Researcher: The target is a site-specific integrase from Leuconostoc, with this sequence: MQNYLDAQEFERLQDYLYSIIEKADRFHLLVLIAIETGARYGELLALTRPDFDLIKQEVSITKSYSSGAKMVTKPKNKSSIRVIPIFSRLTKTMTNYFNKNDELNLFSYWSNQTVQNNLRRMLKSAGAHQIRFHGLRHSHVSYLLHNGVDIDYISKRVGHSNIGITLSVVYSHMLKEKEQTQRELALNLSG

The starting minibinder is: MSPLQQIVRYMRLIIDLKIYLRANPDDRAARRRFRRLMAELEELFRANGYGEDIEEMRRFLES

The predicted pose of the binder on its target:
Amino acid sequence: MQNYLDAQEFERLQDYLYSIIEKADRFHLLVLIAIETGARYGELLALTRPDFDLIKQEVSITKSYSSGAKMVTKPKNKSSIRVIPIFSRLTKTMTNYFNKNDELNLFSYWSNQTVQNNLRRMLKSAGAHQIRFHGLRHSHVSYLLHNGVDIDYISKRVGHSNIGITLSVVYSHMLKEKEQTQRELALNLSG
Amino acid sequence: MSPLQQIVRYMRLIIDLKIYLRANPDDRAARRRFRRLMAELEELFRANGYGEDIEEMRRFLES
């Protein structure tokens, strides 16, 4: 299986998370923000309360947690510093969250295995195939492409200094689209 | 047209040729066009700061 969700699976995970988020733990919030922003794992772990501008409906990505250095660092590449518009559903979620929680840091610096184990359970609950945590970022890109969002906007949104991940998702979409079109043409000719 | 849009356009052309060449493996002109488009895409990667991604791109498109 590919390391990203198709559009139907993405929507199931999205709907599942929003349906339970008000009573869910911080792992669910981590995954929700991941699928809604496409941010890198370290960028997500480094998020703090001031990063969210809920009036403008934006989140600022300016720092990342480095597990190797065991500290939050500024990005090496300036193109990784960005402001991401967030959807109204997430804005409402974060508004409710900040009304209940005063902590500066949204997340602990959990191990990759701990986060992956939690993600595995969420994917099962949503009826989606298993992916690695980094596959949530690929899923965000894939979902925006599926919905016709311009690739330049997507690249800016995810802070892409690494075009290869975006290109692999685009390539997979193009091959799948071509095969589906040929199958439909063949079926129509036989009718 | 932005550099990323140009890259996507090249990928679409190359994928179409790849599919065509699977059905027409003896078409040498098409194979030469495939190689030419790949070389142009590589140059587009280099010109736009994606030089480190060329090997990964080649693996996906030539496999």

Modeller: All structures and binding effects here are computed predictions, not experimental measurements.

Researcher: Is the binder substitution I19F an improvement or a regression?

Modeller: A large predicted improvement, and it becomes the baseline. The starting design has no reliable placement on the target, whereas F19, in helix 1, rests against target L175 and K178. The aromatic ring probably covers the leucine and the lysine's hydrocarbon stem better than isoleucine can.

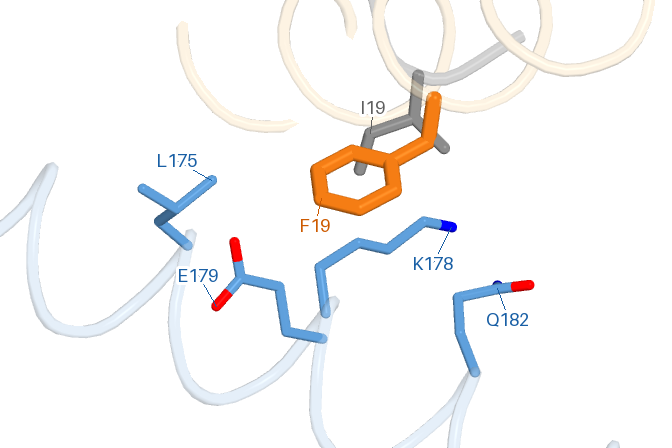
I19F near target L175 and K178, with the old side chain gray, the new one orange and target residues blue. Throughout, dashed lines are the polar contacts of just the one model drawn; the discussion ignores those that don't recur across predictions.

Researcher: Is L4E worse at binding than the baseline?

Modeller: Yes, it is predicted to be far worse. L4, early in helix 1, lies against target D152 and I163, and with glutamate the binder has no dependable placement. Losing nonpolar contact while putting a negative charge beside an aspartate is the likely cause.

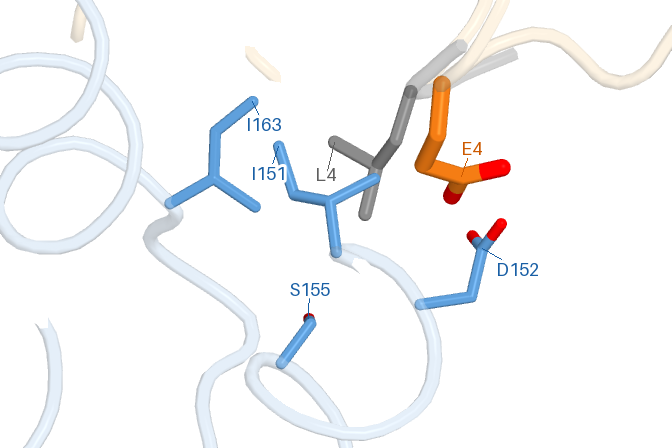
L4E beside target D152 and I163.

Researcher: How should F60L rank against the baseline?

Modeller: Above it in predicted binding, so L60 carries forward. In helix 3, both residues touch target S168 and Y171, and their backbone hydrogen-bonds to that tyrosine. These unchanged contacts don't explain the gain.

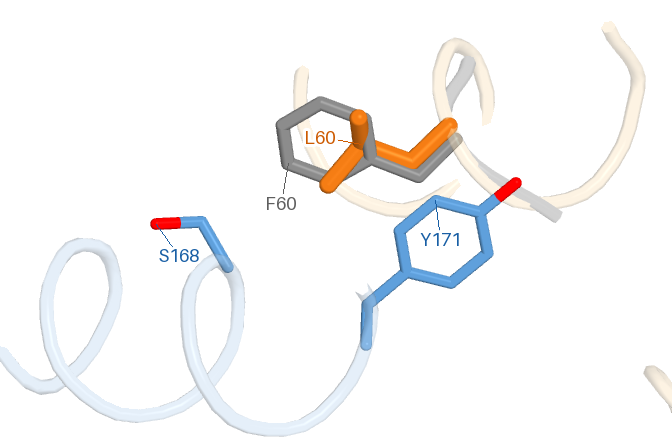
F60L with target S168 and Y171.

Researcher: Quick check on S2T/F45L/M57L/L60I: gain, loss, or wash?

Modeller: A predicted loss. In the binder's opening loop, T2 keeps the hydrogen bond to target D152. However, positions 45 in helix 2 and 57 in helix 3 now only graze target L167, while I60 loses target S168 and L4 loses target I163. Looser packing may be responsible, but no substitution is isolated.

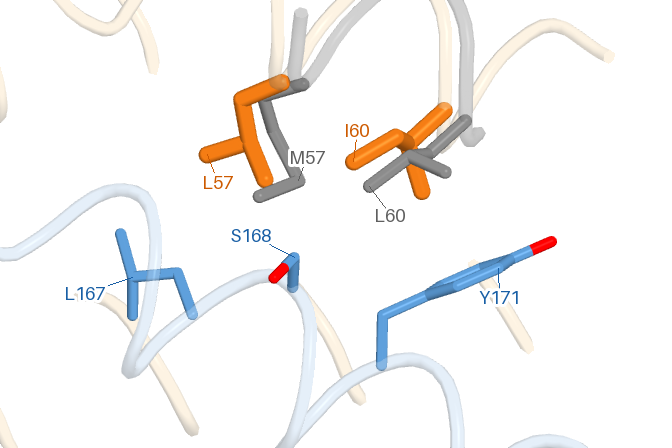
L60I and M57L near target L167, S168 and Y171.

Researcher: What's the binding verdict on F19K?

Modeller: Unfavorable: much weaker predicted binding. Lysine gives up the ring's contacts with target L175 and K178, and binder K18 and L60 lose their hydrogen bonds to target Y171. Given the poor start with isoleucine, position 19 seems to need a broad nonpolar surface.

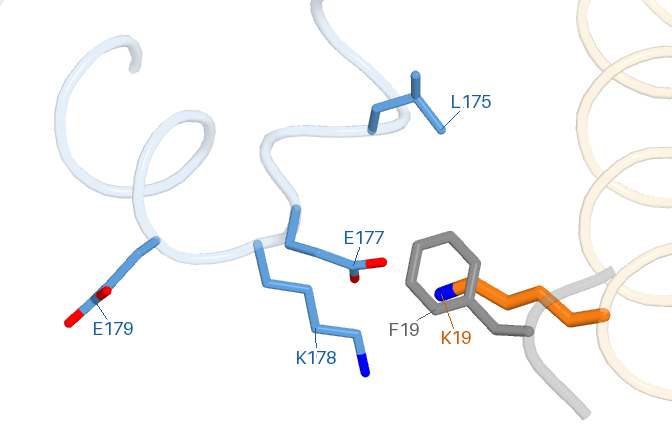
F19K near target L175 and K178.

Researcher: Does Q5K/I15L improve on the baseline or set it back?

Modeller: It improves predicted binding, and both helix 1 substitutions stay. Q5 only brushes target D150, I151 and D152, but K5 forms salt bridges with both aspartates and leans on the isoleucine. L15 keeps target Y171 and M174 and adds L175, while binder L4 gains target L167. Charge pairing and wider packing could each contribute.

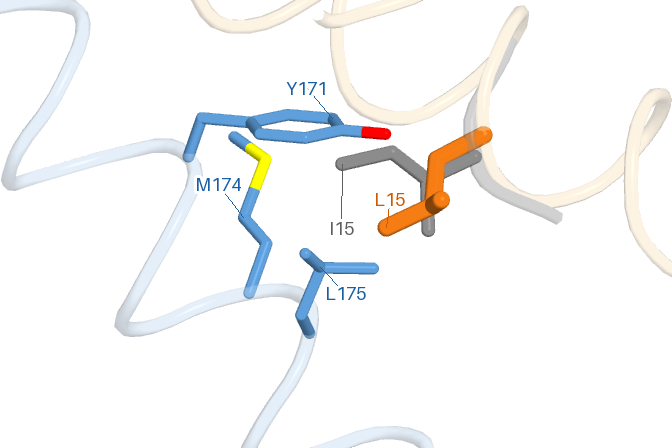
I15L with target Y171, M174 and L175.

Researcher: Is L4K/K5R/L15Q/D16F worse than the baseline?

Modeller: Yes, far worse in the prediction, with no convincing bound arrangement. Polar residues replace the leucines facing target I151 and M174, and binder D16, also in helix 1, no longer supplies an acid to pair with target K178. Arginine preserves the charge at position 5, but the individual effects can't be separated.

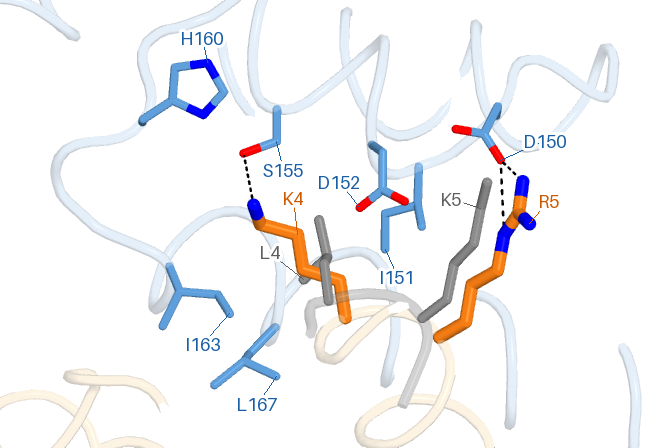
L4K and K5R near target D150, I151 and D152.

Researcher: Where does L4A/L15R/K18A/L61S rank?

Modeller: Far below the baseline in predicted binding, and its placement is uncertain. In the baseline, binder L15 and L61 press on target Y171 from helices 1 and 3, and K18 hydrogen-bonds to it. Replacing all three while shortening L4 plausibly strips away too much of the interface.

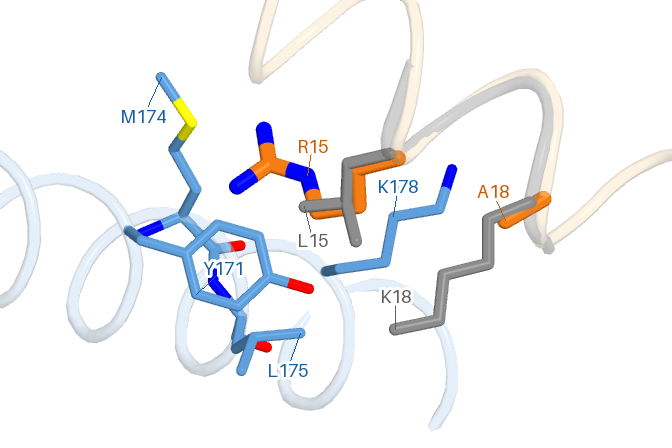
L15R and K18A near target Y171, M174 and L175.

Researcher: Is V8Y/F45V/Y50H/D53I a gain, a loss, or a wash?

Modeller: A large predicted loss. In helix 1, Y8 keeps target V170 and adds M174. In helix 3, H50 adds a hydrogen bond to the backbone of target S161, and I53 sits more closely against target I163 and G164. Yet binder positions 4 and 45 both lose target L167. The new contacts apparently don't compensate, though the cause remains unresolved.

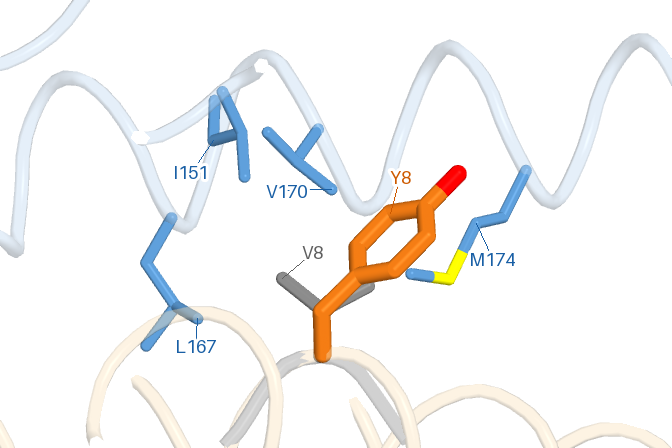
V8Y near target V170 and M174.

Researcher: What's the verdict on R12Y/Y50V?

Modeller: Unfavorable: binding is expected to be much weaker. Position 12 in helix 1 still touches target M174, and position 50 still touches target I163, but the salt bridge from R12 to target E177 disappears. That is the visible suspect, although the smaller valine may also cost something.

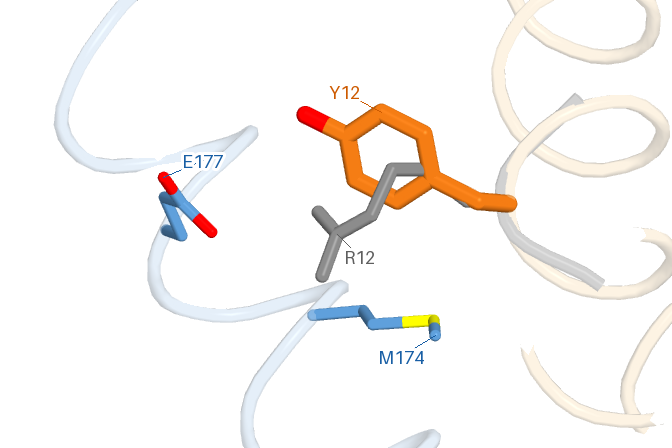
R12Y with target M174 and E177.

Researcher: Is L4F/K5H/F45V/L60Q an improvement or a regression?

Modeller: A large predicted regression, leaving no trustworthy pose. Mostly uncharged histidine is probably a poor replacement for lysine beside target D150 and D152. The other substitutions alter side chains that meet target I151, L167 and Y171 in the baseline, so the blame may be shared.

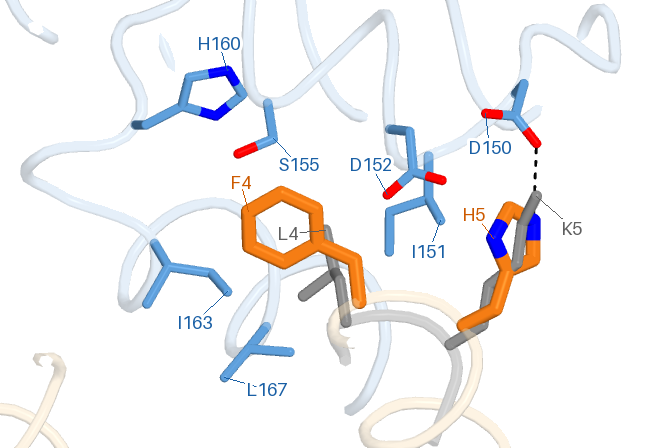
L4F and K5H near target D150, I151 and D152.

Researcher: Does Y50N/L60Q bind worse than the baseline?

Modeller: Yes, worse as modelled. N50 still meets target I163, and Q60 retains target Y171 but loses S168. Both amides are more polar than the residues they replace, which may suit these largely nonpolar partners less well.

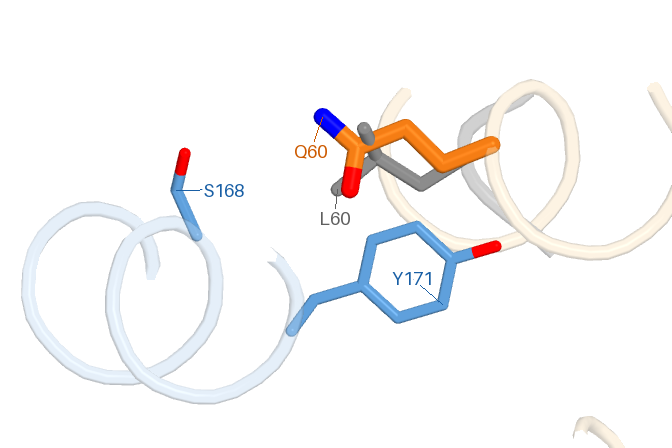
L60Q beside target S168 and Y171.

Researcher: How does S2P/K5A/M11F/L60I rank?

Modeller: Far below the baseline in computed binding. P2 loses the hydrogen bond to target D152, and A5 loses the salt bridges to target D150 and D152. F11, in helix 1, keeps methionine's partners, target L167, Y171 and M174, but binder L4 and M57 lose target L167. I60 also drops the backbone hydrogen bond to target Y171. Any of these losses could matter.

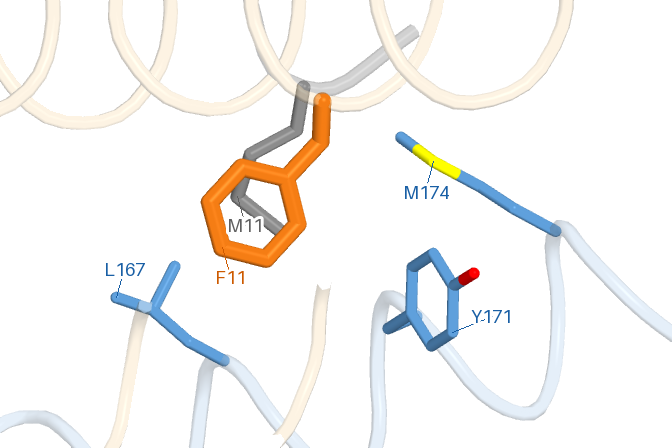
M11F among target L167, Y171 and M174.

Researcher: Gain, loss, or wash for F45M/E56L/L61F/E62A?

Modeller: A predicted gain, and all four join the baseline. In helix 3, E56 has no lasting contact, whereas L56 settles on target G164, and F61 keeps leucine's contact with target Y171. Covering the exposed glycine and pairing aromatic rings are plausible benefits, though neither is isolated. M45 only skims target L167, and A62, like E62, has no steady partner. The gain comes despite binder L4 losing target L167 and L60 losing target S168.

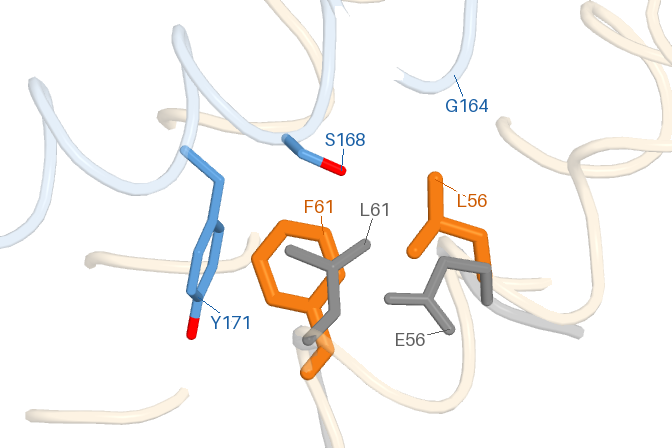
L61F and E56L near target G164, S168 and Y171.

Researcher: What's the binding verdict on K18R?

Modeller: No real predicted change, so K18 stays. Either long, basic side chain can hydrogen-bond from helix 1 to target Y171. Binder L15 loses contact with that tyrosine, without an evident net cost.

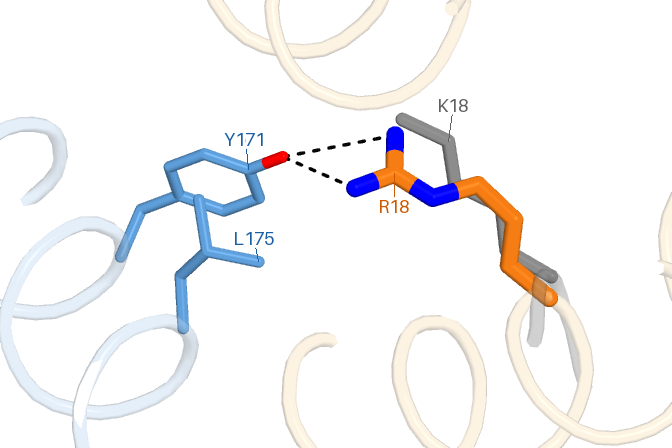
K18R with target Y171 and L175.

Researcher: Is Y50F an improvement or a regression?

Modeller: Neither; it is predicted to perform on par, and Y50 stays. Both rings lie against target I163, suggesting that the hydroxyl contributes little.

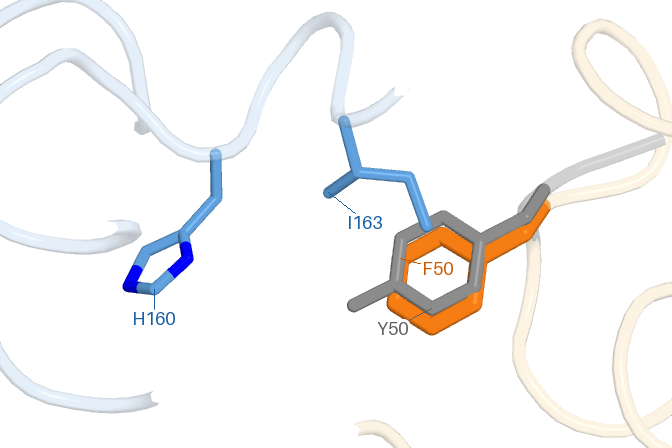
Y50F near target H160 and I163.

Researcher: Is D53E/L56R/L60I/F61L worse than the baseline?

Modeller: Yes, predicted binding is worse. Along helix 3, position 53 remains marginal, R56 still meets target G164, and L61 still meets target Y171, but I60 loses the backbone hydrogen bond to that tyrosine. Every candidate containing L60I falls behind, perhaps because branching near the backbone fits poorly here, though the substitution never appears alone.

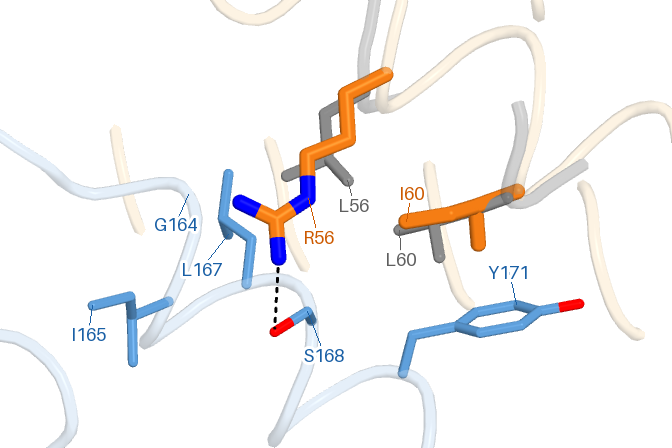
L60I and L56R near target G164, S168 and Y171.

Researcher: How should M57L rank against the baseline?

Modeller: Level with it in predicted binding, so M57 stays. Both side chains reach from helix 3 to target L167, which seems to accept either medium-sized nonpolar partner.

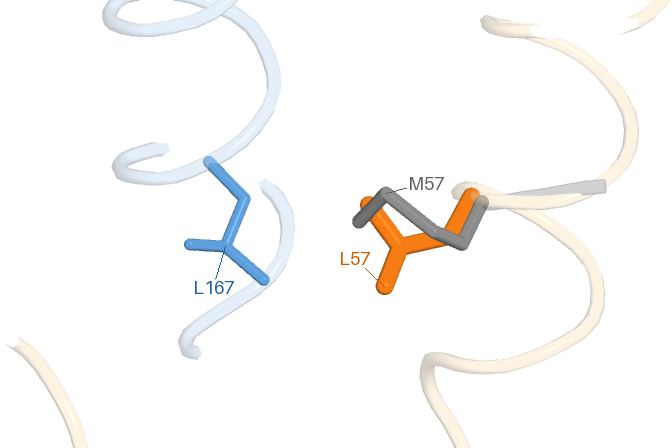
M57L beside target L167.

Researcher: Which design is best overall?

Modeller: The candidate carrying Q5K/I15L/I19F/F45M/E56L/F60L/L61F/E62A, which has a confidently modelled interface and far better predicted binding than the start.

Its sequence is: MSPLKQIVRYMRLILDLKFYLRANPDDRAARRRFRRLMAELEELMRANGYGEDIELMRRLFAS

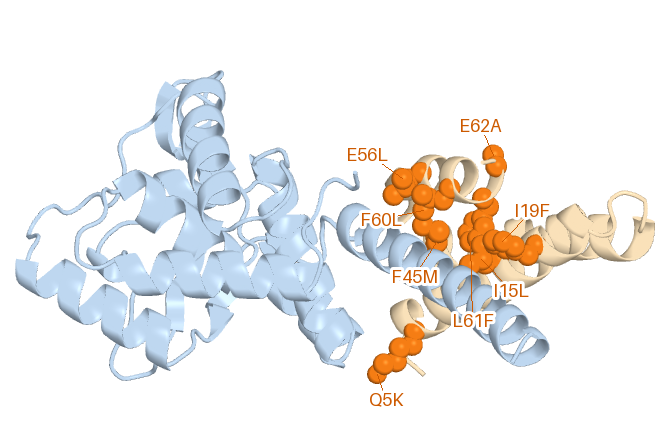
The final complex, with the target pale blue, the binder pale orange and side chains that differ from the start as orange spheres.

Researcher: What does this target want from a binder?

Modeller: The predictions favor a nonpolar face bordered by matching charges. On binder helix 1, the clearest preferences are phenylalanine at 19, against target L175 and K178, and leucine over glutamate at 4, beside target I151 and D152. Between them, I7, V8, M11 and L15 cover the target's hydrophobic stretch from L167 to L175.

Around that face, the favored design pairs binder K5 with target D150 and D152, R12 with target E177, and D16 with target K178. Lysine or arginine at 18 supplies a hydrogen bond to target Y171.

On helix 3, the predictions favor leucine at 60 against target Y171, and accept tyrosine or phenylalanine at 50 and methionine or leucine at 57. Support for binder L15, L56, F61 and the salt bridges comes only from combined substitutions. The predictions argue against glutamate at 4 and lysine at 19 and, less directly, against removing the charge pairs, making position 15 polar, or putting isoleucine or glutamine at 60.